# Shaping a nanobody against a HigA antidote protein

The target is a HigA-family addiction module antidote protein from unclassified Candidatus Rokubacteria, or possibly one domain of it. Its site is mostly helical, with glutamates lying beside hydrophobic side chains and short stretches of loop.

Target sequence: MKPRHPIHPGEILLEEFLRPAGLHQRQLAAKLGWTAAKLNELVKGKRGVTADSALDLAKALGTSPELWMNLQMMWDLRRAEIRRKAS

Starting nanobody: QVQLQESGGGLVQAGGSLRLSCAASGSTVDIRAMGWYRQAPGKLRELVAAIRGIGPPKYADSVKGRFTISRDNAKNTVYLQMNSLKAEDTAVYYCNARQLSYRGRYDYWGQGTQVTVSS

The predicted pose of the binder on its target:
Amino acid sequence: MKPRHPIHPGEILLEEFLRPAGLHQRQLAAKLGWTAAKLNELVKGKRGVTADSALDLAKALGTSPELWMNLQMMWDLRRAEIRRKAS
Amino acid sequence: QVQLQESGGGLVQAGGSLRLSCAASGSTVDIRAMGWYRQAPGKLRELVAAIRGIGPPKYADSVKGRFTISRDNAKNTVYLQMNSLKAEDTAVYYCNARQLSYRGRYDYWGQGTQVTVSS
């Protein structure tokens, strides 16, 4: 199996949870106790997942919190690698 | 690794019922969805029913009102109750599980169980 490019946690949230369930961002934000802006920034890849956000997502979506933290960690590593190679 | 074990297939008269079961074992954390697909000879594998951790179950139009999918979360097991069976329901039925991880998205498949509906 070939290595895959890291996927932002927001992409997983959109493609694997929101779209398949037909769930609007506003509905999920309410369930999470988040502002609509916070959720939209995560979905758009403009905001990362903190440990507190990972716990909120896990509870609302029935996932492990580690899923979200590990997605964020791999994303951060890939971005740092790209940045260092461009220098 | 996720292993899927199907059971409940067999030969049944038209109008009858069967209940399929699929148990997931192994590394089962973050299985986001489980479901059933079927494949008749010479046809593409098609979705029959799927159940996710969020949102309602999904059904193919051809089985709505006749088939019901359910999940026992504690056992990582899904069931397909198939009522009012028709000859066109004859197929091999495959269980599917979709798992999320930081490395990607993985689909796992069972070996399949034959359902044959006779007139």
């Amino acid at each position: 199996m070939k290595p895959r490019h890291p996927i932002h946690p927001g992409e997983i949230l959109l493609e694997e949870f929101l779209r398949p369930a037909g769930l609007h961002q506003r509905q999920l934000a309410a369930k999470l106790g988040w502002t609509a802006a916070k959720l939209n920034e995560l979905v758009k890849g403009k905001r990362g997942v903190t440990a507190d956000s990972a716990l909120d997502l896990a509870k609302a979506l029935g996932t492990s919190p580690e899923l979200w933290m590990n997605l964020q960690m791999m994303w951060d590593l890939r971005r740092a690698e790209i940045r260092r190679k461009a220098s | 690794q996720v292993q899927l074990q199907e059971s409940g297939g067999g030969l049944v008269q038209a109008g009858g019922s069967l209940r399929l079961s699929c148990a997931a074992s192994g590394s089962t954390v973050d299985i986001r969805a489980m479901g059933w697909y079927r494949q008749a000879p010479g046809k593409l594998r098609e979705l029959v029913a799927a159940i996710r951790g969020i949102g309602p179950p999904k059904y193919a139009d051809s089985v709505k009102g006749r088939f019901t999918i359910s999940r026992d979360n504690a056992k990582n097991t899904v069931y397909l109750q198939m009522n009012s069976l028709k000859a066109e329901d004859t197929a091999v039925y495959y269980c599917n599980a979709r798992q999320l991880s930081y490395r990607g998205r993985y689909d796992y498949w069972g070996q399949g169980t034959q359902v044959t509906v006779s007139s």

All structures and binding effects described here come from prediction, not measurement. Numbering runs sequentially along each chain, without an antibody scheme. Residues belong to the nanobody unless marked as the target's. The starting design serves as the current lead until another outranks it.

## The loops around target E16 and F17

What does V29->A + R32->T + L100->Y + Y102->G do? Initially V29 grazes target S64, R32 forms a salt bridge with target E16, L100 rests against target E16, F17 and L67, and Y102 covers target N70 and M74.

The variant is predicted to bind worse. A29 loses contact, T32 touches only target F17, Y100 hydrogen-bonds to target E16, and G102 hardly reaches the surface. Lost aromatic packing at 102 may contribute.

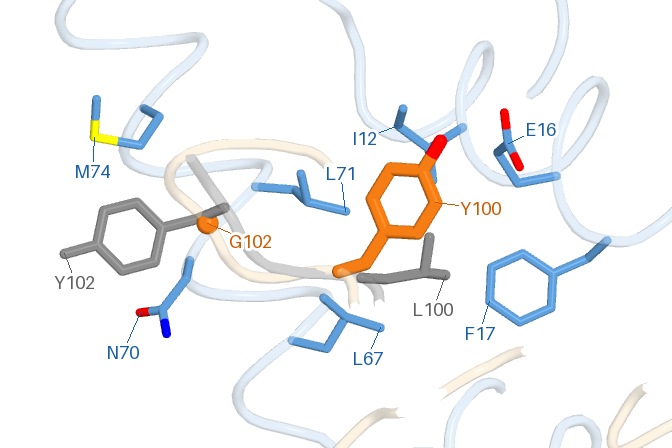
L100->Y + Y102->G near target E16, L67 and M74, with old side chains gray, new ones orange and target residues blue. Only one of the repeated predictions is pictured each time, with dashes for its possible hydrogen bonds; the text counts only contacts that most of the models share.

How does V29->L + D30->N + R32->Y + R52->Y fare? Besides V29 and R32, it replaces D30, hydrogen-bonded to target S64, and R52, hydrogen-bonded to the backbone of target P20.

It is inferior by the score. L29 and N30 engage target S64, Y32 hydrogen-bonds to target E16, and Y52 merely leans on target P20. Salt bridges from R98 to target E16 and R105 to target E11 disappear, a plausible cost.

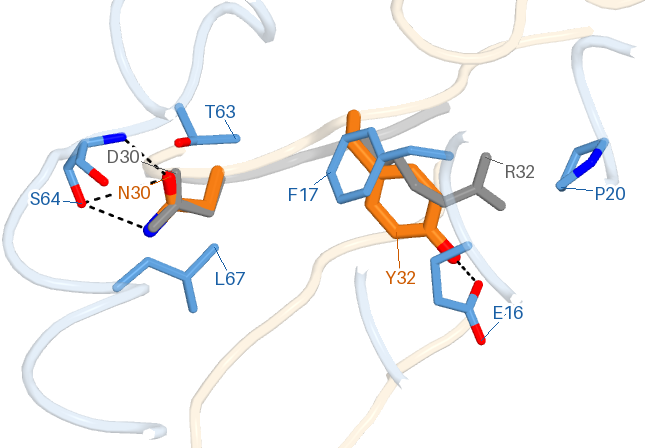
D30->N + R32->Y beside target E16, F17 and S64.

What follows from R32->H + G53->F, where R32 meets target E16 and F17, and G53 has no lasting contact?

The pair is predicted to boost binding and becomes the current lead. H32 trades the salt bridge for a hydrogen bond to target E16, while F53 settles against target L61 and G62. Added hydrophobic burial probably helps, although neither replacement is tested alone.

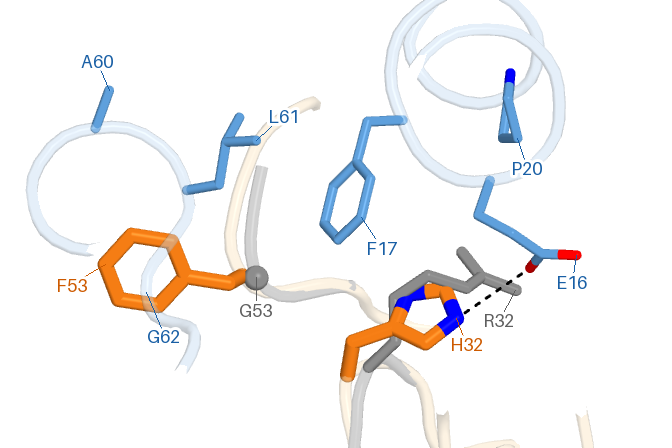
R32->H + G53->F with target E16, F17, L61 and G62.

## Polar contacts and their hydrophobic neighbors

D30 hydrogen-bonds to the backbone and side chain of target S64, and R98 pairs with target E16. What happens with D30->G + R98->F?

This round is predicted to destabilize the complex greatly, and no reliable pose emerges. Neither new side chain can reproduce those polar interactions, which may be the reason.

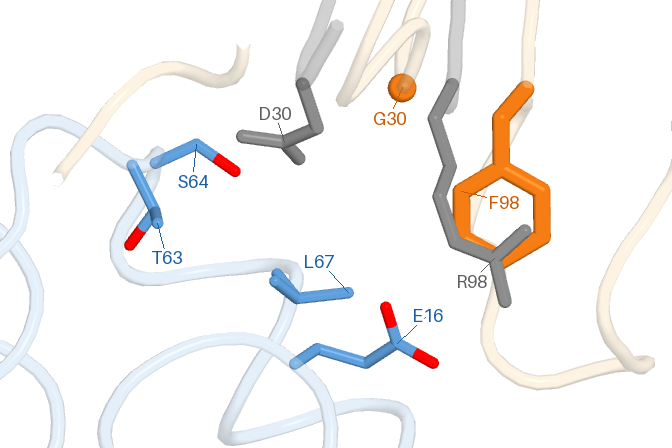
D30->G + R98->F near target E16, S64 and L67.

What about R52->V + F53->Y + I54->D, given that R52 lies against target P20, F53 against target L61 and G62, and I54 against target L61?

Predicted binding is far worse. The nanobody cannot be placed with confidence, so its contacts are unknown, but a charged aspartate could be costly beside a leucine.

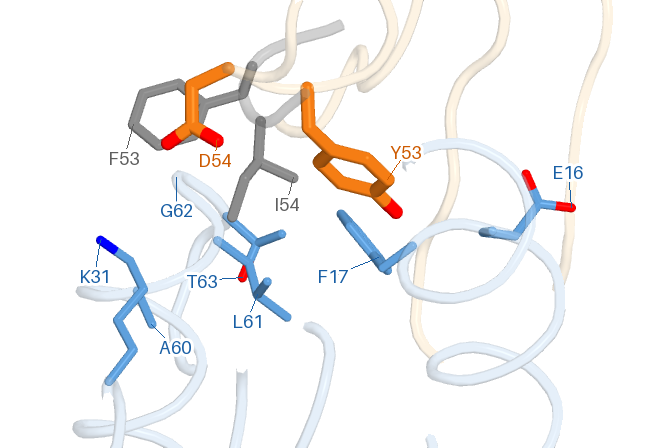
F53->Y + I54->D, laid onto the earlier design's pose, near target K31, L61 and G62.

L100 touches target E16, F17 and L67, while R105 forms salt bridges with target E11, E15 and E16. How does L100->F + R105->N compare?

It is far inferior by the score, with no dependable pose. Removing a positive charge from the glutamate cluster is a likely penalty, and the larger ring may also crowd position 100.

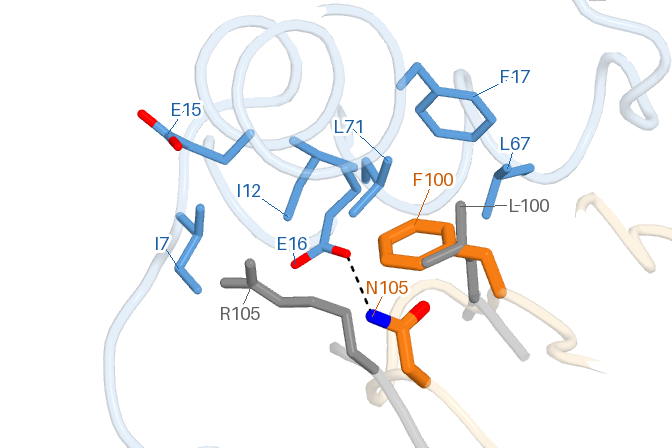
L100->F + R105->N beside target E15, E16, F17 and L67.

What comes of D30->E + R105->I, which alters the partners of target S64 and of those same glutamates?

The replacements are predicted to diminish binding sharply. E30 preserves the hydrogen bonds, whereas I105 touches target I12 and E16 without any salt bridge. Lost charge pairing seems the likelier cause.

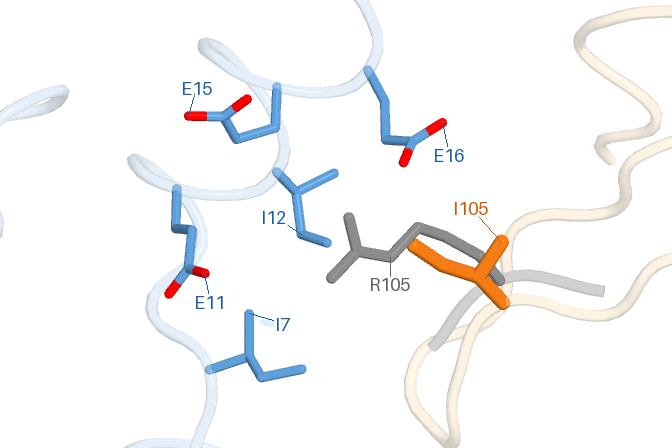
R105->I among target E11, I12, E15 and E16.

How does R52->K + R98->P + L100->I turn out? The outgoing residues contact target P20, target E16 and the patch around target F17, respectively.

The design is predicted to bind much worse, and its placement is uncertain. Proline cannot form the salt bridge to target E16 and might distort CDR3.

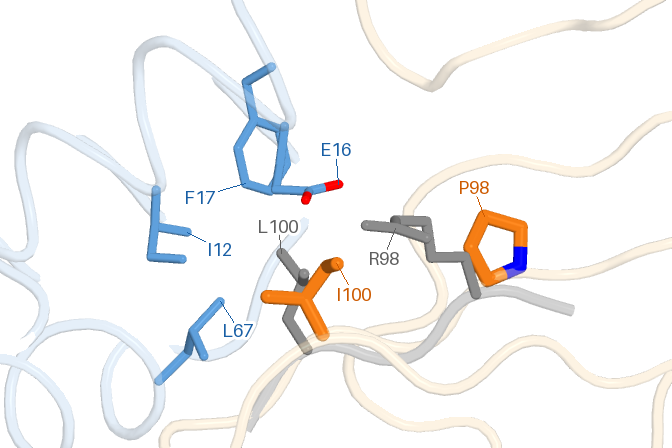
R98->P + L100->I near target I12, E16, F17 and L67.

R52 meets target P20, L100 the target F17 patch, Y102 target N70 and M74, and R105 the target glutamates. What is the effect of R52->G + L100->H + Y102->F + R105->I?

By the score, it is greatly inferior. H100 and F102 retain their predecessors' partners, but G52 loses contact, I105 forms no salt bridges, and H32 leaves target E16. A weaker hold on the acidic patch may explain this.

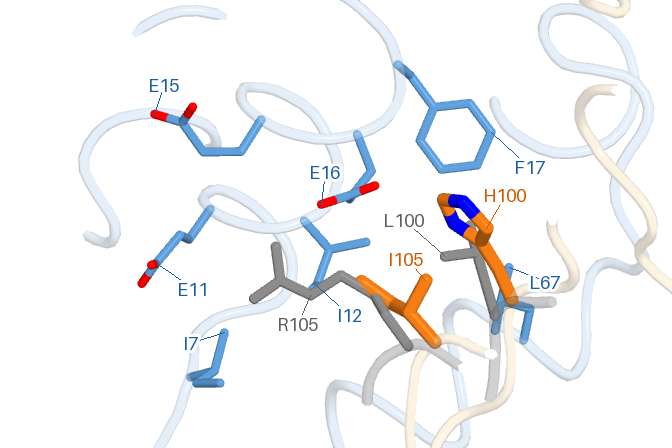
L100->H + R105->I with target E11, E15, E16 and F17.

Where does D30->L + R52->Y + F53->Y + R105->M land? It replaces the partners of target S64, P20, L61 and the glutamate cluster, in that order.

It is predicted to destabilize the complex severely and yields no trustworthy pose. Leucine and methionine presumably cannot stand in for the hydrogen bonds at 30 and the charge at 105.

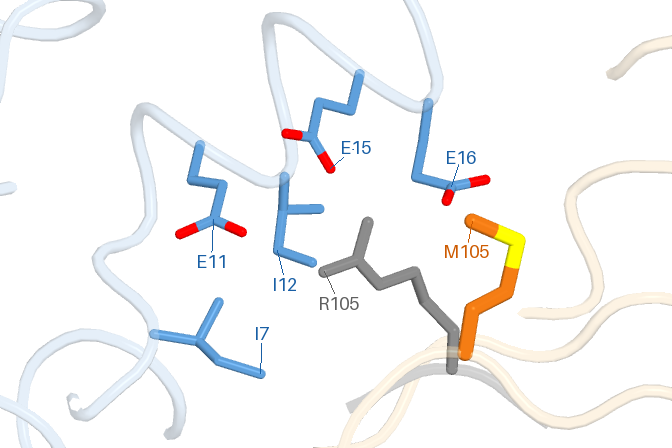
R105->M, laid onto the earlier design's pose, near target E11, E15 and E16.

## The surface from target P20 to S64

T28 has no steady partner, H32 hydrogen-bonds to target E16, R52 touches target P20, and F53 covers target L61 and G62. What does T28->I + H32->A + R52->F + F53->Q bring?

The combination is superior by the score and becomes the current lead. I28 stays free, A32 touches target F17, F52 spans target P20 and A21, and Q53 only brushes its old partners. I54 also gains target L23, and Y102 target L71. Broader nonpolar packing may outweigh the lost polar contacts, including R105's bridge to target E15.

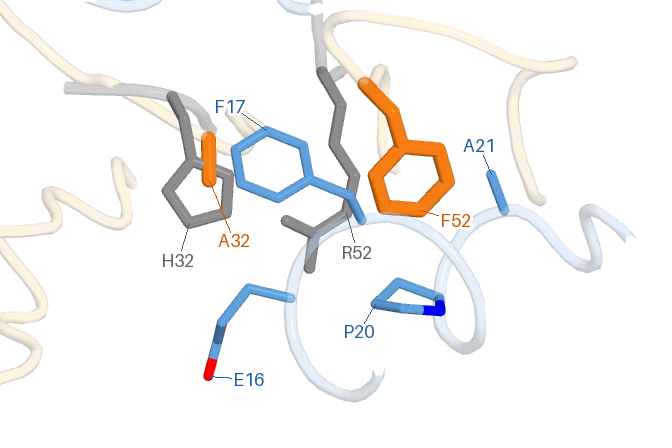
H32->A + R52->F beside target E16, F17, P20 and A21.

With D30 bonded to target S64 and A32 against target F17, how does D30->N + A32->Y perform?

It is predicted to bind far worse. N30 keeps the hydrogen bonds and Y32 adds one to target E16, though R105 loses its bridge to target E11. These contacts hardly explain so large a drop; lost charge at 30 or crowding at 32 might.

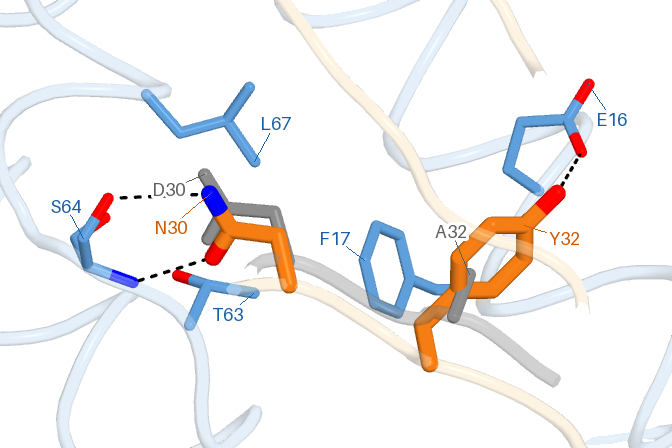
D30->N + A32->Y with target E16, F17, T63 and S64.

What results from D30->N + G55->S + L100->F + Y102->Q? D30 holds target S64, G55 skims target A21 and L23, L100 occupies the target F17 patch, and Y102 covers target N70, L71 and M74.

This round is predicted to diminish binding greatly, leaving the pose unresolved. N30 and F100 have each appeared in inferior designs, but the cause cannot be isolated.

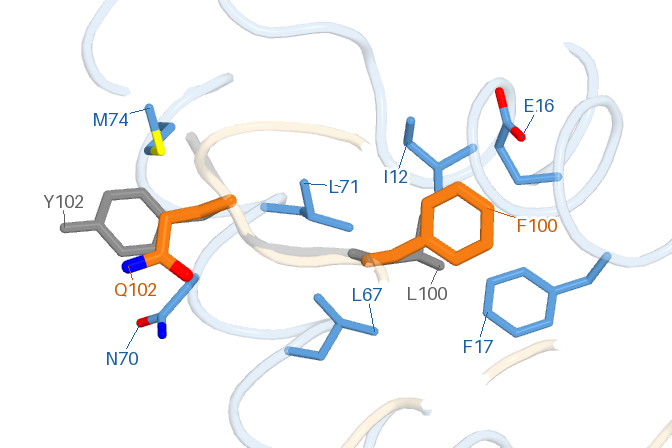
L100->F + Y102->Q near target F17, L67, N70 and M74.

## The patches around target L61 and M74

I54 rests on target L23 and L61, R98 pairs with target E16, and L100 contacts target E16, F17 and L67. What does I54->T + R98->K + L100->V do?

It is about level by the score, so the current lead stays. T54 keeps target L23 and hydrogen-bonds to the backbone of target A60, K98 loses contact, and V100 touches target I12 and E16. Gains and losses may cancel, and the R98 salt bridge appears dispensable here.

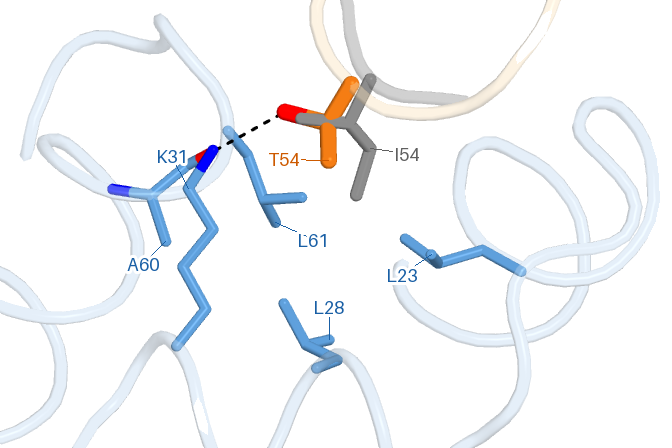
I54->T beside target L23, A60 and L61.

How about Q53->F + I54->L + L100->V, where Q53 grazes target L61 and G62, and I54 and L100 sit as just described?

The set is predicted to stabilize the complex and is carried forward. F53 covers target A60, L61 and G62, L54 reaches target L23, K31 and L61, and V100 meets target I12 and E16. Because V100 also appears in the level round, fuller CDR2 packing is a plausible, unproven explanation.

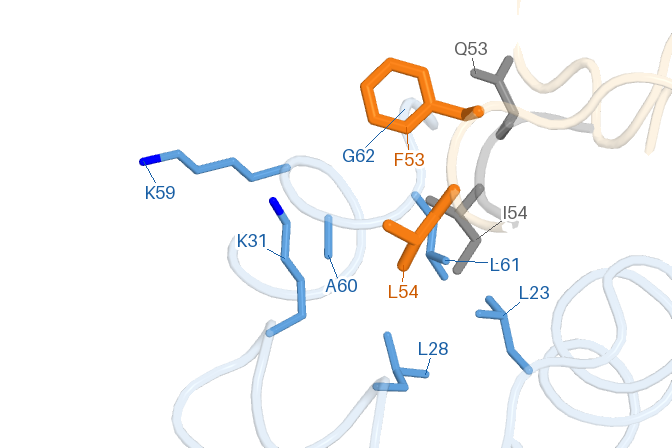
Q53->F + I54->L with target L23, K31, A60, L61 and G62.

F52 lies over target P20 and A21, and Y102 over target N70, L71 and M74. What happens with F52->K + Y102->W?

The variant is far inferior by the score. K52 keeps only target P20, while W102 retains the tyrosine's partners. Reduced nonpolar cover at 52 or an awkward fit of the larger ring could be responsible.

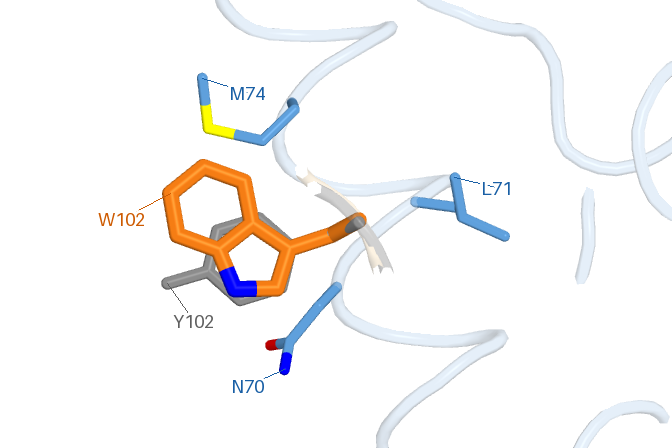
Y102->W against target N70, L71 and M74.

## The whole interface

The best design is predicted to bind far better than the start and carries T28->I + R32->A + R52->F + G53->F + I54->L + L100->V.

Final nanobody: QVQLQESGGGLVQAGGSLRLSCAASGSIVDIAAMGWYRQAPGKLRELVAAIFFLGPPKYADSVKGRFTISRDNAKNTVYLQMNSLKAEDTAVYYCNARQVSYRGRYDYWGQGTQVTVSS

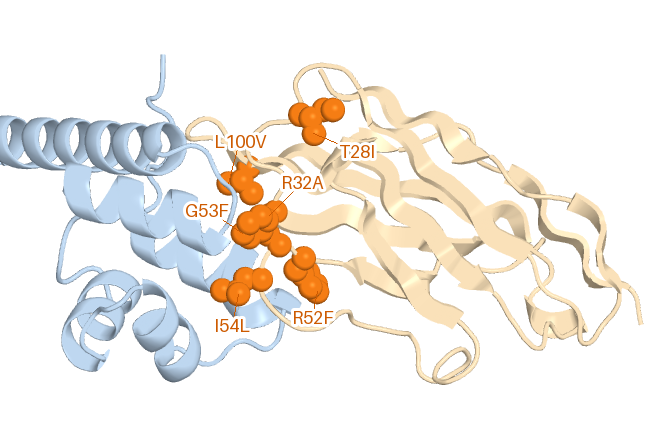
The final complex, with the target pale blue, the nanobody pale orange and side chains that differ from the start as orange spheres.

The predictions favor a hydrophobic CDR2, with phenylalanine at 52 over target P20 and A21, phenylalanine at 53 on target A60 to G62, and leucine at 54 beside target L23 and L61. In CDR1 they favor aspartate at 30, hydrogen-bonded to target S64, and a small residue at 32 against target F17. In CDR3 they favor arginine at 105 and, less strictly, 98 facing target E16, a compact aliphatic residue at 100, and tyrosine at 102 on target N70, L71 and M74.

They argue against removing the charge at 105, replacing D30 or Y102, and placing tyrosine at 32, aspartate at 54 or a ring at 100. Since every round combines replacements, these preferences are inferred from patterns and are not established for any single position.